Mutating a Helical Minibinder Against a DUF3310 Domain-Containing Protein

The target in this example was a DUF3310 domain-containing protein from Pseudomonadota, and the sequence used may be a single domain of it. The binder was a minibinder of 85 residues. Every structure and every outcome described here was computed; none was measured in an assay, and whether any of these designs really binds is unknown.

Target sequence: MFRIGKQHEEPSSELARTPEYYTRGGVEVWDFIRDQELNYHLGCAIKYICRAGHKPDNTAAKDLAKAIHYLENELQHHLQQASERVQESLRLEKQYREHSDAS

Starting design: PPSRSRRFMERLFSRIPDLKILARILYLLALLFVGPEAAESVVEAIKEVEEVEEEEDDDDDDDARRNRIIRRVLSFIFSVRSRRR

Co-folded model of the target and the binder:
Amino acid sequence: MFRIGKQHEEPSSELARTPEYYTRGGVEVWDFIRDQELNYHLGCAIKYICRAGHKPDNTAAKDLAKAIHYLENELQHHLQQASERVQESLRLEKQYREHSDAS
Amino acid sequence: PPSRSRRFMERLFSRIPDLKILARILYLLALLFVGPEAAESVVEAIKEVEEVEEEEDDDDDDDARRNRIIRRVLSFIFSVRSRRR
């Protein structure tokens, strides 16, 4: 089974040119981040998870801890935004009920 | 069949041997990608795997159980995320 010249498409290789960041089983991390439209924090979390799978020692646990820290940081941001949206929704619903009673 | 992105994440998470770390990451991703209801479903799926794991079957069964939890959680996340859009 020999697959020489397997590439079928023109190179989108500019996007995959960052070699060491995407090494060994993480080659497609950049494409995944772009495909899923991940922001900085989510992209970093996926990056660290991908890197951790290739370390032979306990540095894998440190990389996974970094991934979790990025996820937790982004989660706090989303919870803050969601809290603001909930407060706004509650405010609008209260306004709507008061308006209906007045009419 | 799972999408390319779901297969990528399935492969990525299968490399995490510690179930507690894997569960935390999946929980956080469910919260971030979908919301609190998805995170509760992740907790329930993990509990199901932990209950079976206590039977102390061989290591091949442990790998299969871990992969089942990964597939179940990611299938839920991608399904709900697709519906939300």

In the predicted complex, the starting design met the target mainly through its first two helices. On helix 1, the binder's Ser5, Phe8 and Met9 gathered around the target's Phe32, with Ser5 also hydrogen-bonded to the target's Asp35. Farther along, Leu12 and Phe13 reached the target's Ile49, and Arg15 lay against Gly53. On helix 2, Ile21, Ile25, Leu28, Leu29, Leu31 and Leu32 covered a greasy strip of the target running from Ile49 through Leu64, Ile68 and Leu71 to Leu75. Arg24, in their midst, touched Ile68 and formed a salt bridge with the target's Glu72. Phe33 reached Leu38 and Leu42, and on helix 4 Arg81 hydrogen-bonded to Gln36. This design was the first baseline. Each trial mutated the current baseline, which was replaced only when a variant was predicted to be better.

Trial 1 combined R15E, R24L and L32F. The triple variant should bind the target far less tightly than the baseline, which was therefore kept. In the baseline, the binder's Arg15 touched the target's Gly53, Arg24 paired with Glu72, and Leu32 lay among Leu71, Glu74, Leu75 and His78. The variant had no reliably predicted position on the target, so its new contacts cannot be read. One likely factor is that leucine, having no charge, could not keep the salt bridge to Glu72.

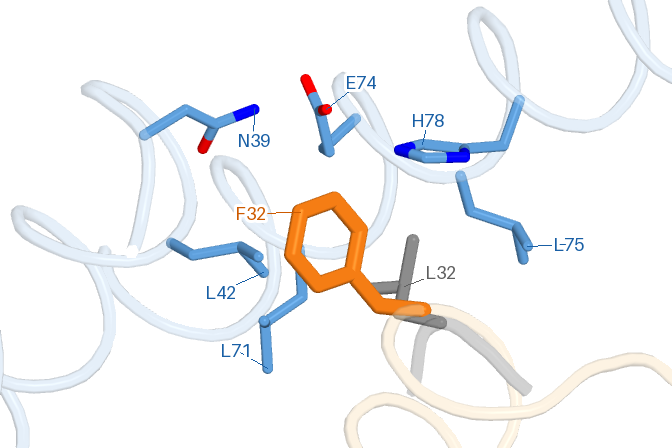
Close-up of L32F near the target's Leu71, Glu74, Leu75 and His78, with the old side chain in gray, the new one in orange and the target's residues in blue; the variant is laid onto the earlier pose. Only one of the repeated predictions is pictured each time, with dashes for its possible hydrogen bonds; a bond that most other predictions lack is treated as absent in the text.

Trial 2 combined F8Y, M9I, R15S and L32W. Against the baseline, these mutations were predicted to leave a much poorer binder, and none was carried forward. Phe8 had rested on the target's Glu28, Val29 and Phe32, and Met9 on Phe32, while Leu32 filled its place on helix 2. Again the variant could not be placed with any certainty. Tryptophan is much larger than leucine and may have been too bulky at position 32, but four changes came together and none can be singled out.

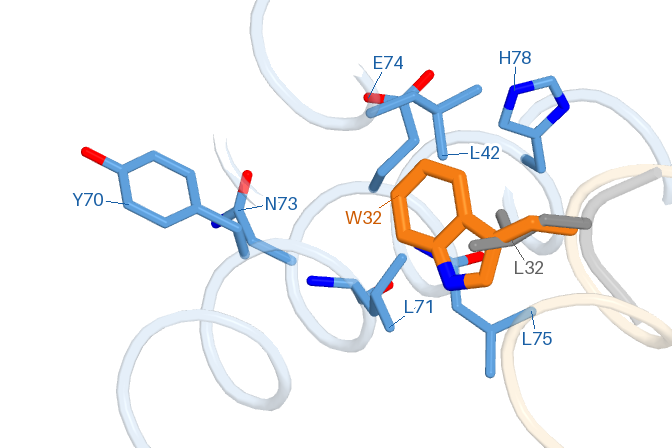
Close-up of L32W, laid onto the earlier pose, near the target's Leu42, Leu71, Glu74, Leu75 and His78.

Trial 3 combined R4Q, F8L and R11E, all on helix 1. Predicted binding verdict for the three together: worsened, so the baseline stood. Leu8 kept Phe32 but lost Glu28 and Val29, touching the target's Arg24 instead. Gln4 gained Val27, and Glu11 now met Arg24, an oppositely charged partner. Elsewhere, the binder's Arg15 came close to that same Arg24, like charge facing like, and Ser5 lost its hydrogen bond to Asp35. The smaller, non-aromatic leucine probably covered this patch less well than phenylalanine.

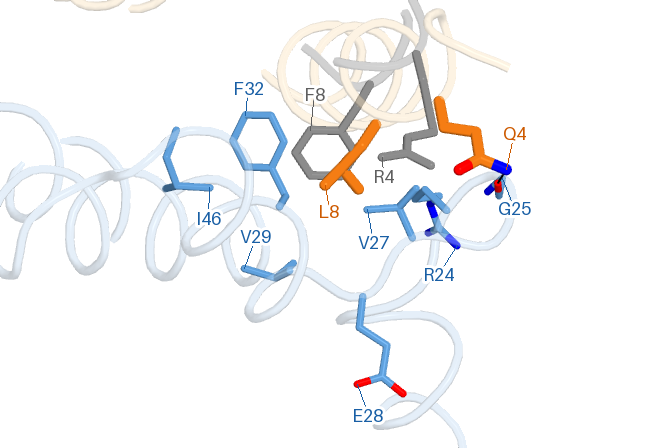
Close-up of F8L and R4Q near the target's Arg24, Val27, Glu28, Val29 and Phe32.

Trial 4 paired S5A on helix 1 with F33L on helix 2. Our calculations indicated that the pair favored complex formation with the target, and the double mutant became the new baseline. Ala5 still touched Phe32 but gave up the hydrogen bond to Asp35. Leu33 made only slight contact with Leu38 and Leu42, where Phe33 had sat firmly, and Leu32 lost His78. The listed contacts thus shrank while the prediction improved, so they do not explain the gain.

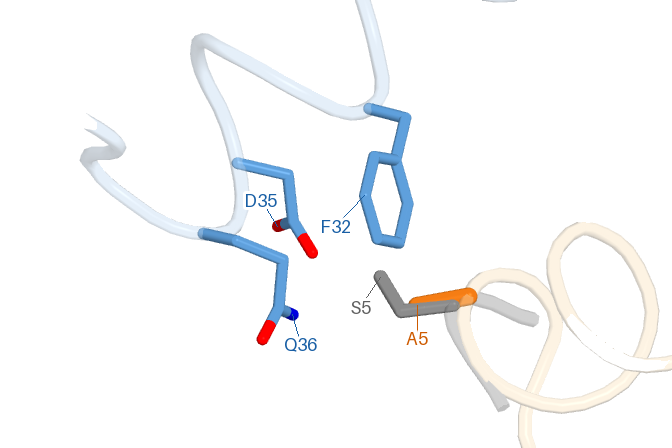
Close-up of S5A near the target's Phe32, Asp35 and Gln36.

Trial 5 combined R24I, F78L and R85K. The variant should bind the target far less tightly than the baseline, which was retained. Ile24 kept its contact with the target's Ile68 but, being uncharged, lost the salt bridge to Glu72. At the other end of the binder, Phe78 gave up light contacts with Phe32 and Gln36, and Lys85 lacked the hydrogen bond that Arg85 had made to the backbone of Asp35. The missing charge pair is a plausible cause, though not an isolated one.

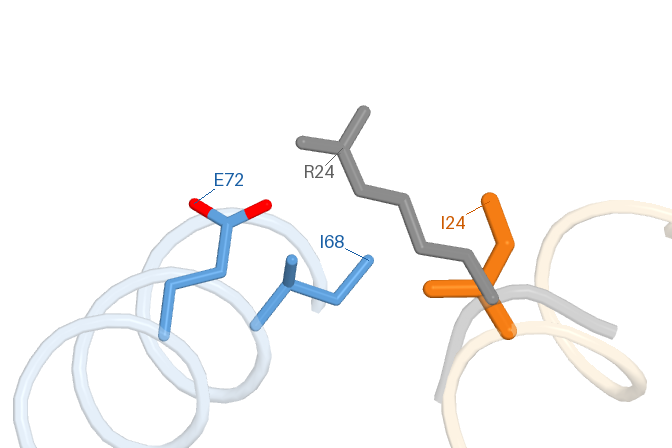
Close-up of R24I near the target's Ile68 and Glu72.

Trial 6 combined F8Y, L12Y, I16W and R24F. Against the baseline, this set was predicted to leave a much poorer binder, and it was set aside. Leu12 had touched Ile46, Ile49 and Cys50, Ile16 had touched Ile49 and Leu64, and Arg24 had held Glu72. No dependable pose emerged for the variant. Phenylalanine at position 24 could not replace the charge, and the larger rings at positions 12 and 16 may have been hard to accommodate.

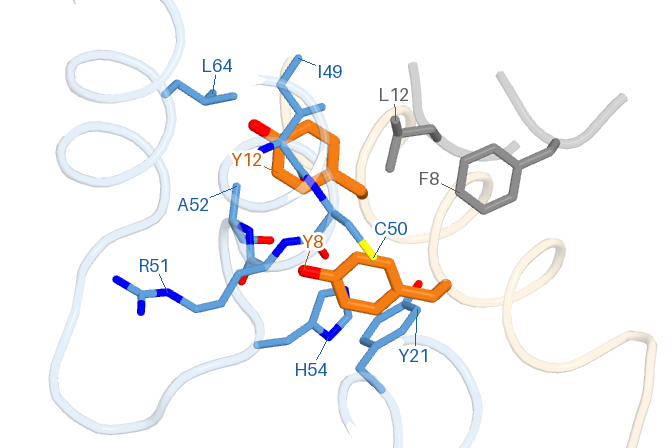
Close-up of F8Y and L12Y, laid onto the earlier pose, near the target's Ile49, Cys50, His54 and Leu64.

Trial 7 combined I21T, I25R and L33M on helix 2. Predicted binding verdict: much worsened, with the baseline unchanged. Ile21 had rested on the target's Leu64, and Ile25 on Ile49 and Ile68. The variant's placement was too uncertain to interpret. Arginine at position 25 would bring a charge to a greasy surface, which is the likeliest difficulty.

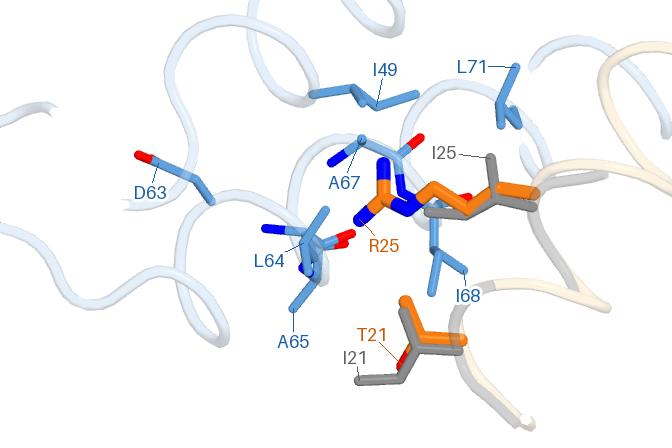
Close-up of I25R and I21T, laid onto the earlier pose, near the target's Ile49, Leu64, Ile68 and Leu71.

Trial 8 combined F8L, M9K and R15Q on helix 1. Our calculations indicated that the set strongly disfavored complex formation with the target, and the baseline remained. Phe8 and Met9 had both covered Phe32, while Arg15 had only grazed Cys50 and His54. The variant's pose was not trustworthy. Lysine at position 9 would set a charge against an aromatic, nonpolar patch, a probable cost.

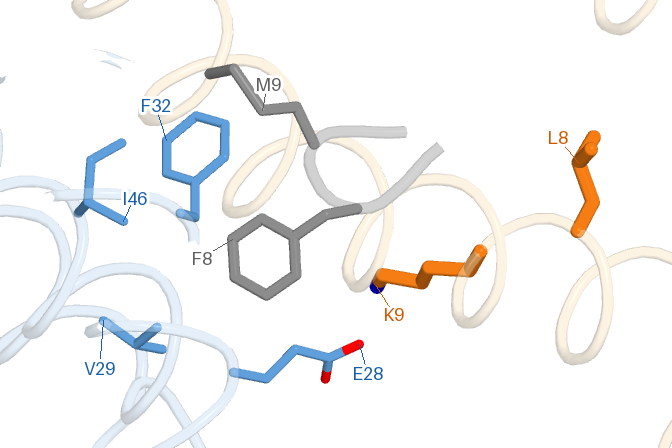
Close-up of F8L and M9K, laid onto the earlier pose, near the target's Glu28, Val29, Phe32 and Ile46.

Trial 9 combined L12Q on helix 1, L31I on helix 2 and D63R on helix 4. The variant should bind the target more tightly than the baseline, and it became the new one. Gln12 kept Cys50 but gave up Ile46 and Ile49. Ile31 touched Leu75 only lightly, and residue 63 had no steady contact before or after. Phe8 gained Cys50, while Ile16 lost Ile49. Replacing aspartate with arginine did change the binder's overall charge, but the contacts do not show which mutation helped.

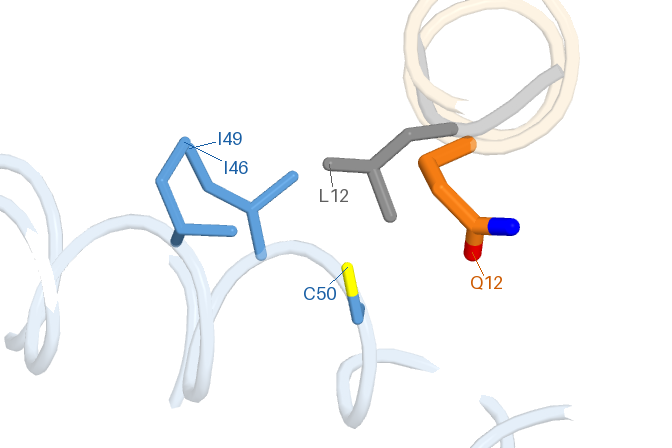
Close-up of L12Q near the target's Ile46, Ile49 and Cys50.

Trial 10 combined R15N, E44G and R84N. Against the baseline, these were predicted to leave an essentially unchanged binder, and the baseline was kept. Arg15 had by now hydrogen-bonded to His54 and to the backbone of Cys50 and Ala52; Asn15, which is shorter, only brushed His54. Asn84 lost a salt bridge to the target's Glu37, and residue 44 touched nothing steadily in either version. These polar contacts seemed to contribute little on balance.

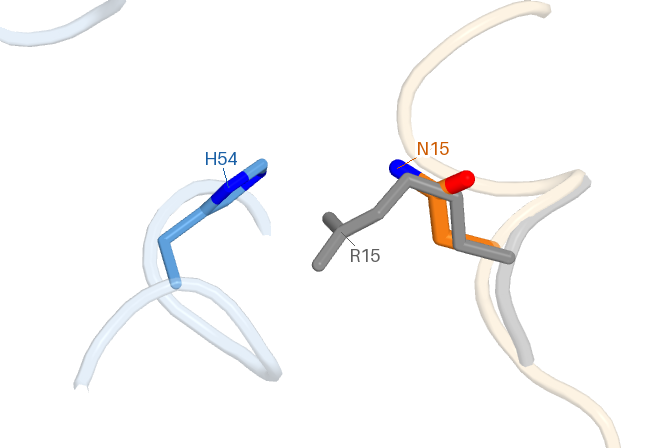
Close-up of R15N near the target's His54, with the old binder laid onto the new pose.

Trial 11 combined R15K, I16K and R24S. Predicted binding verdict: much worsened, so nothing was carried forward. Lys15 and Lys16 had no steady contact with the target, and Ser24 lost the salt bridge to Glu72, leaving a faint touch on Ile68. The whole binder shifted, bringing Ile21 onto Ile68 and Arg85 into a salt bridge with Asp35. Those gains evidently did not compensate, perhaps because a charged lysine suits the greasy Leu64, Ile16's former partner, poorly.

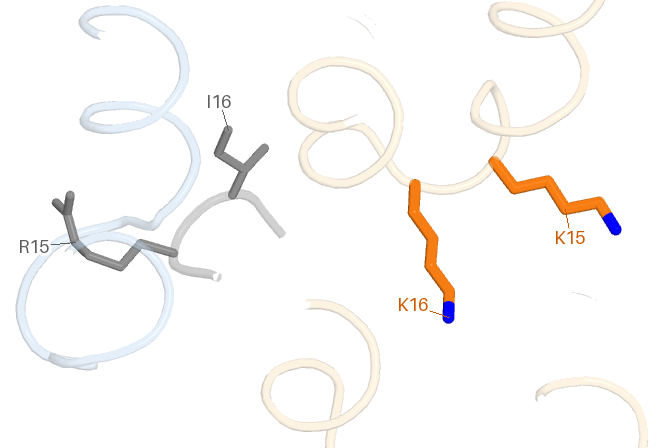
Close-up of R15K and I16K, with the old binder laid onto the new pose and no target residue near enough to be drawn.

Trial 12 combined F8W, R15A and R84Q. Our calculations indicated that the set was roughly neutral toward complex formation with the target, and the baseline stayed. Trp8 kept Val29, Phe32 and Cys50, added Val27 and Ile46, and lost Glu28. Ala15 and Gln84 gave up all the polar contacts of the arginines they replaced. Gln12 exchanged Cys50 for a hydrogen bond to the target's Arg24, and Arg81 lost one of its bonds to Gln36. Tryptophan, also large and aromatic, appears to have been tolerated at position 8.

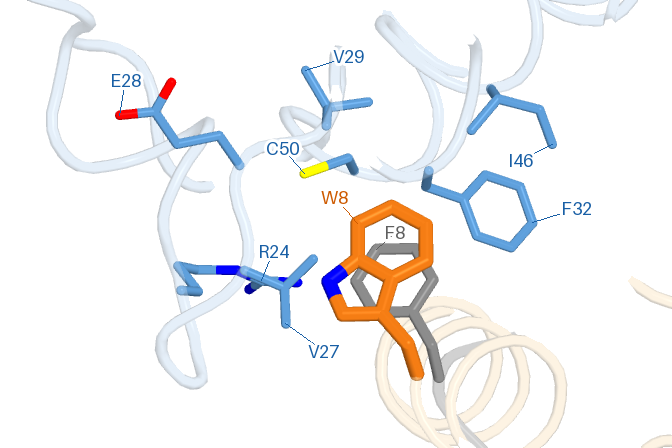
Close-up of F8W near the target's Val27, Val29, Phe32, Ile46 and Cys50.

Trial 13 paired F8L on helix 1 with L28V on helix 2. The variant should bind the target far less tightly than the baseline, which was kept. Phe8 had touched Glu28, Val29, Phe32 and Cys50, and Leu28 had touched Leu71 and Glu72. The variant had no well-defined pose. Both replacements are smaller than the originals and may have left the greasy surface less well covered.

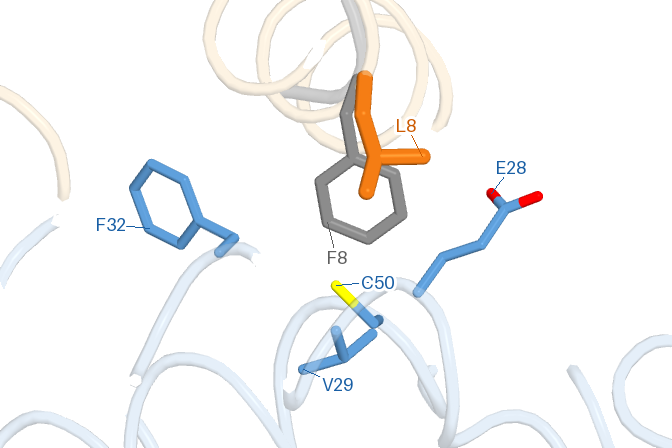
Close-up of F8L near the target's Glu28, Val29, Phe32 and Cys50.

Trial 14 combined A5S, M9L, E55M and R84N. Against the baseline, they were predicted to leave a binder of about the same quality, so the baseline did not change. Ser5 restored the hydrogen bond to Asp35. Leu9 kept Phe32 but lost Ile46, Asn84 lost the salt bridge to Glu37, and Phe78 lost Phe32. Met55, in a loop, had no steady contact. The regained hydrogen bond brought no visible net benefit, though other losses may have masked one.

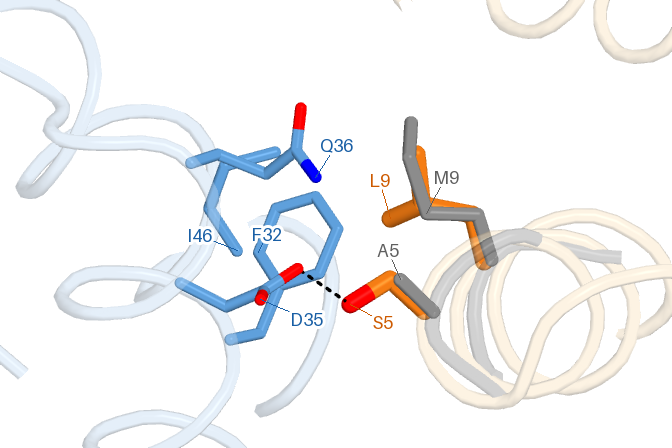
Close-up of A5S and M9L near the target's Phe32, Asp35 and Ile46.

Trial 15 paired F13W on helix 1 with R84H on helix 4. Predicted binding verdict: much worsened, and the baseline stood. Trp13 kept Ile49 and added Ile46, and Gln12 gained a hydrogen bond to His54. Against this, Phe8 lost Cys50 and His84 lost the salt bridge to Glu37. The contacts alone do not account for so large a drop; the greater bulk of tryptophan is one possible reason.

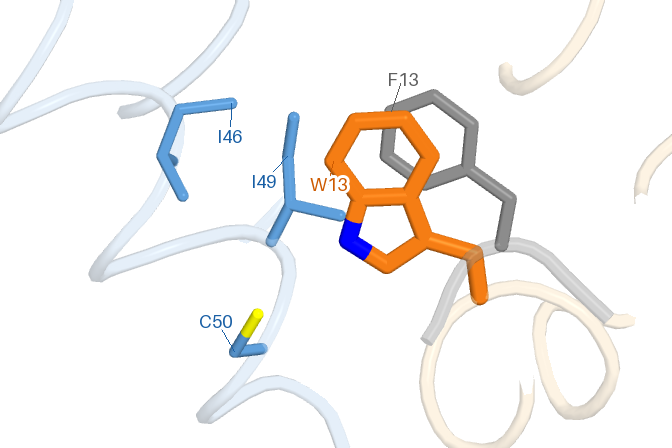
Close-up of F13W near the target's Ile46, Ile49 and Cys50.

Trial 16 combined R11N, L28E, F78H and R81K. Our calculations indicated that the set strongly disfavored complex formation with the target, and it was dropped. Arg11 had formed a salt bridge with the target's Glu28, Leu28 had touched Leu71 and Glu72, Phe78 had met Phe32 and Gln36, and Arg81 had hydrogen-bonded to Gln36. The variant could not be positioned reliably. Glutamate at position 28 would probably be repelled by the target's Glu72.

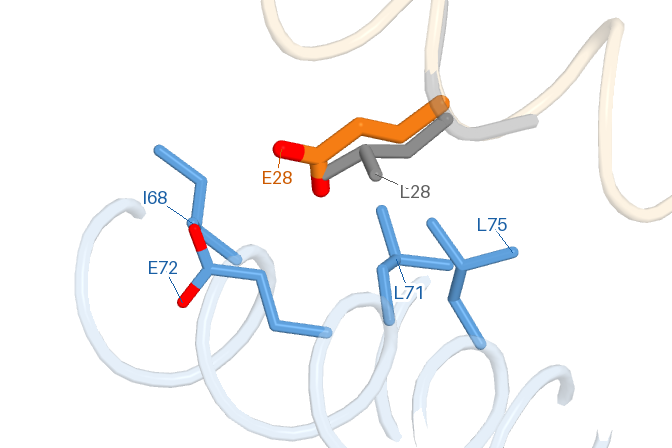
Close-up of L28E, laid onto the earlier pose, near the target's Ile68, Leu71, Glu72 and Leu75.

Trial 17 combined M9L and F13L on helix 1 with E55M and D57L in a loop. The variant should bind the target more tightly than the baseline, and it took over that role. Leu9 kept Phe32 but lost Ile46, and Leu13 kept Ile49. Neither loop residue had a steady contact before or after, and Leu29 lost Ile46. The contacts do not explain the improvement. They show only that leucine could hold the main partner at both helix positions.

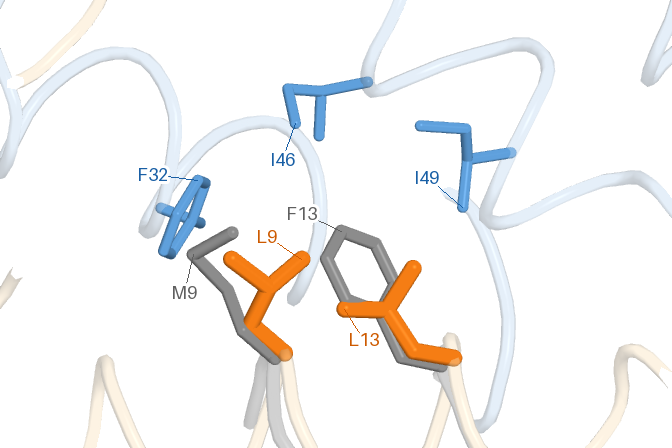
Close-up of M9L and F13L near the target's Phe32, Ile46 and Ile49.

Trial 18 combined L9Y, Q12M and L32M. Against the baseline, these mutations were predicted to leave a poorer binder, and the baseline was retained. Tyr9 added Ile46 to Phe32, Met12 added Ile46 and Ile49 to Cys50, and Met32 exchanged Leu71 for His78. The binder shifted, however. Ile16 gained Ile49, but Phe8 lost Glu28, Phe78 lost Phe32, and Arg81 lost its hydrogen bond to the backbone of Gln36. The local gains may have been outweighed by these losses elsewhere.

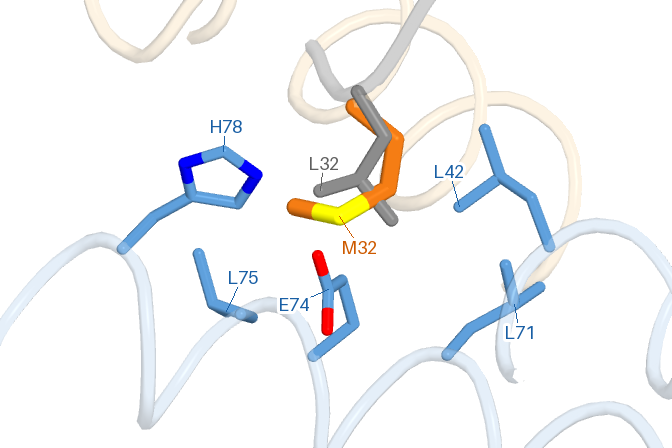
Close-up of L32M near the target's Leu42, Leu71, Glu74, Leu75 and His78.

Trial 19 paired Q12G on helix 1 with I25P on helix 2. Predicted binding verdict: much worsened, so the baseline was left as it was. Gly12 lost Cys50. Pro25 kept Ile49 and Ile68 and even added Leu64, and several neighbors on helix 2 found new partners as the binder moved. On helix 1, though, Ala5 lost Phe32, and Phe8 lost Glu28 and Val29. Proline commonly disrupts a helix, which probably mattered more than the contacts it kept.

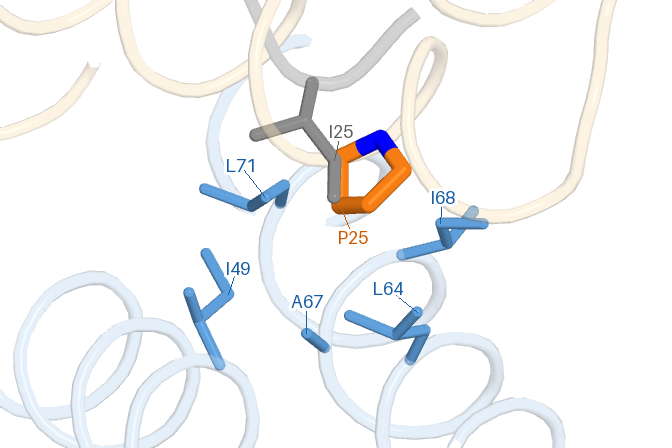
Close-up of I25P near the target's Ile49, Leu64, Ile68 and Leu71.

The best design overall was therefore the variant from trial 17, predicted to be far better than the starting design. It carried S5A, M9L, L12Q, F13L, L31I, F33L, E55M, D57L and D63R, and its interface was predicted with confidence.

Final design: PPSRARRFLERQLSRIPDLKILARILYLLAILLVGPEAAESVVEAIKEVEEVEEMELDDDDDRARRNRIIRRVLSFIFSVRSRRR

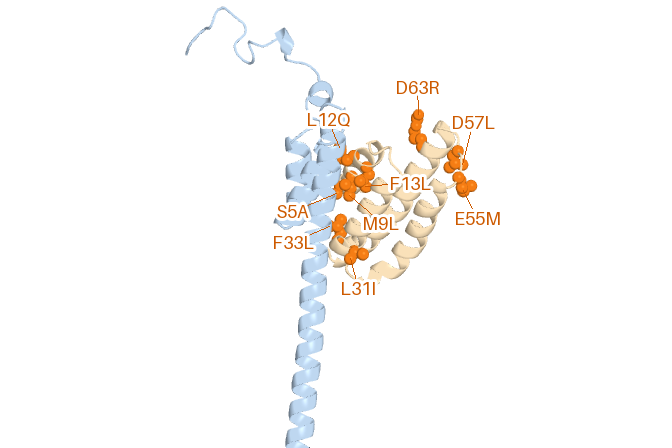
The whole final complex, with the target in pale blue, the binder in pale orange and the side chains that differ from the start as orange spheres.

Taken together, the predictions favor a binder that lays two helices along the target's greasy surface. On helix 1, position 8 wants a large aromatic side chain to cover Phe32 and its neighbors. Phenylalanine served best and tryptophan was tolerated, whereas every set containing leucine or tyrosine there fared worse. Leucine suited position 9, facing Phe32, and position 13, facing Ile49. Position 12 accepted glutamine beside Cys50, while the sets with tyrosine, methionine or glycine there did poorly.

On helix 2, the predictions favor keeping isoleucine at positions 21 and 25 and leucine at positions 28 and 32, where they meet Leu64, Ile68, Leu71 and Leu75. Isoleucine 16, in the loop between the helices, belongs with them. Arg24 stands out as the charged residue to keep: every set that removed it lost the salt bridge to Glu72 or any reliable pose, and was predicted to be far worse. Arg81 is also worth keeping for its bonds to Gln36, though the evidence is thinner.

Other polar contacts looked expendable. Ser5 could become alanine, and sets replacing Arg15 or Arg84 sometimes came out even. What the predictions advise against is charge or proline within the greasy strip, and extra bulk at positions 13 and 32. Since nearly all of these mutations were tried in company, each lesson is a strong hint rather than an isolated result.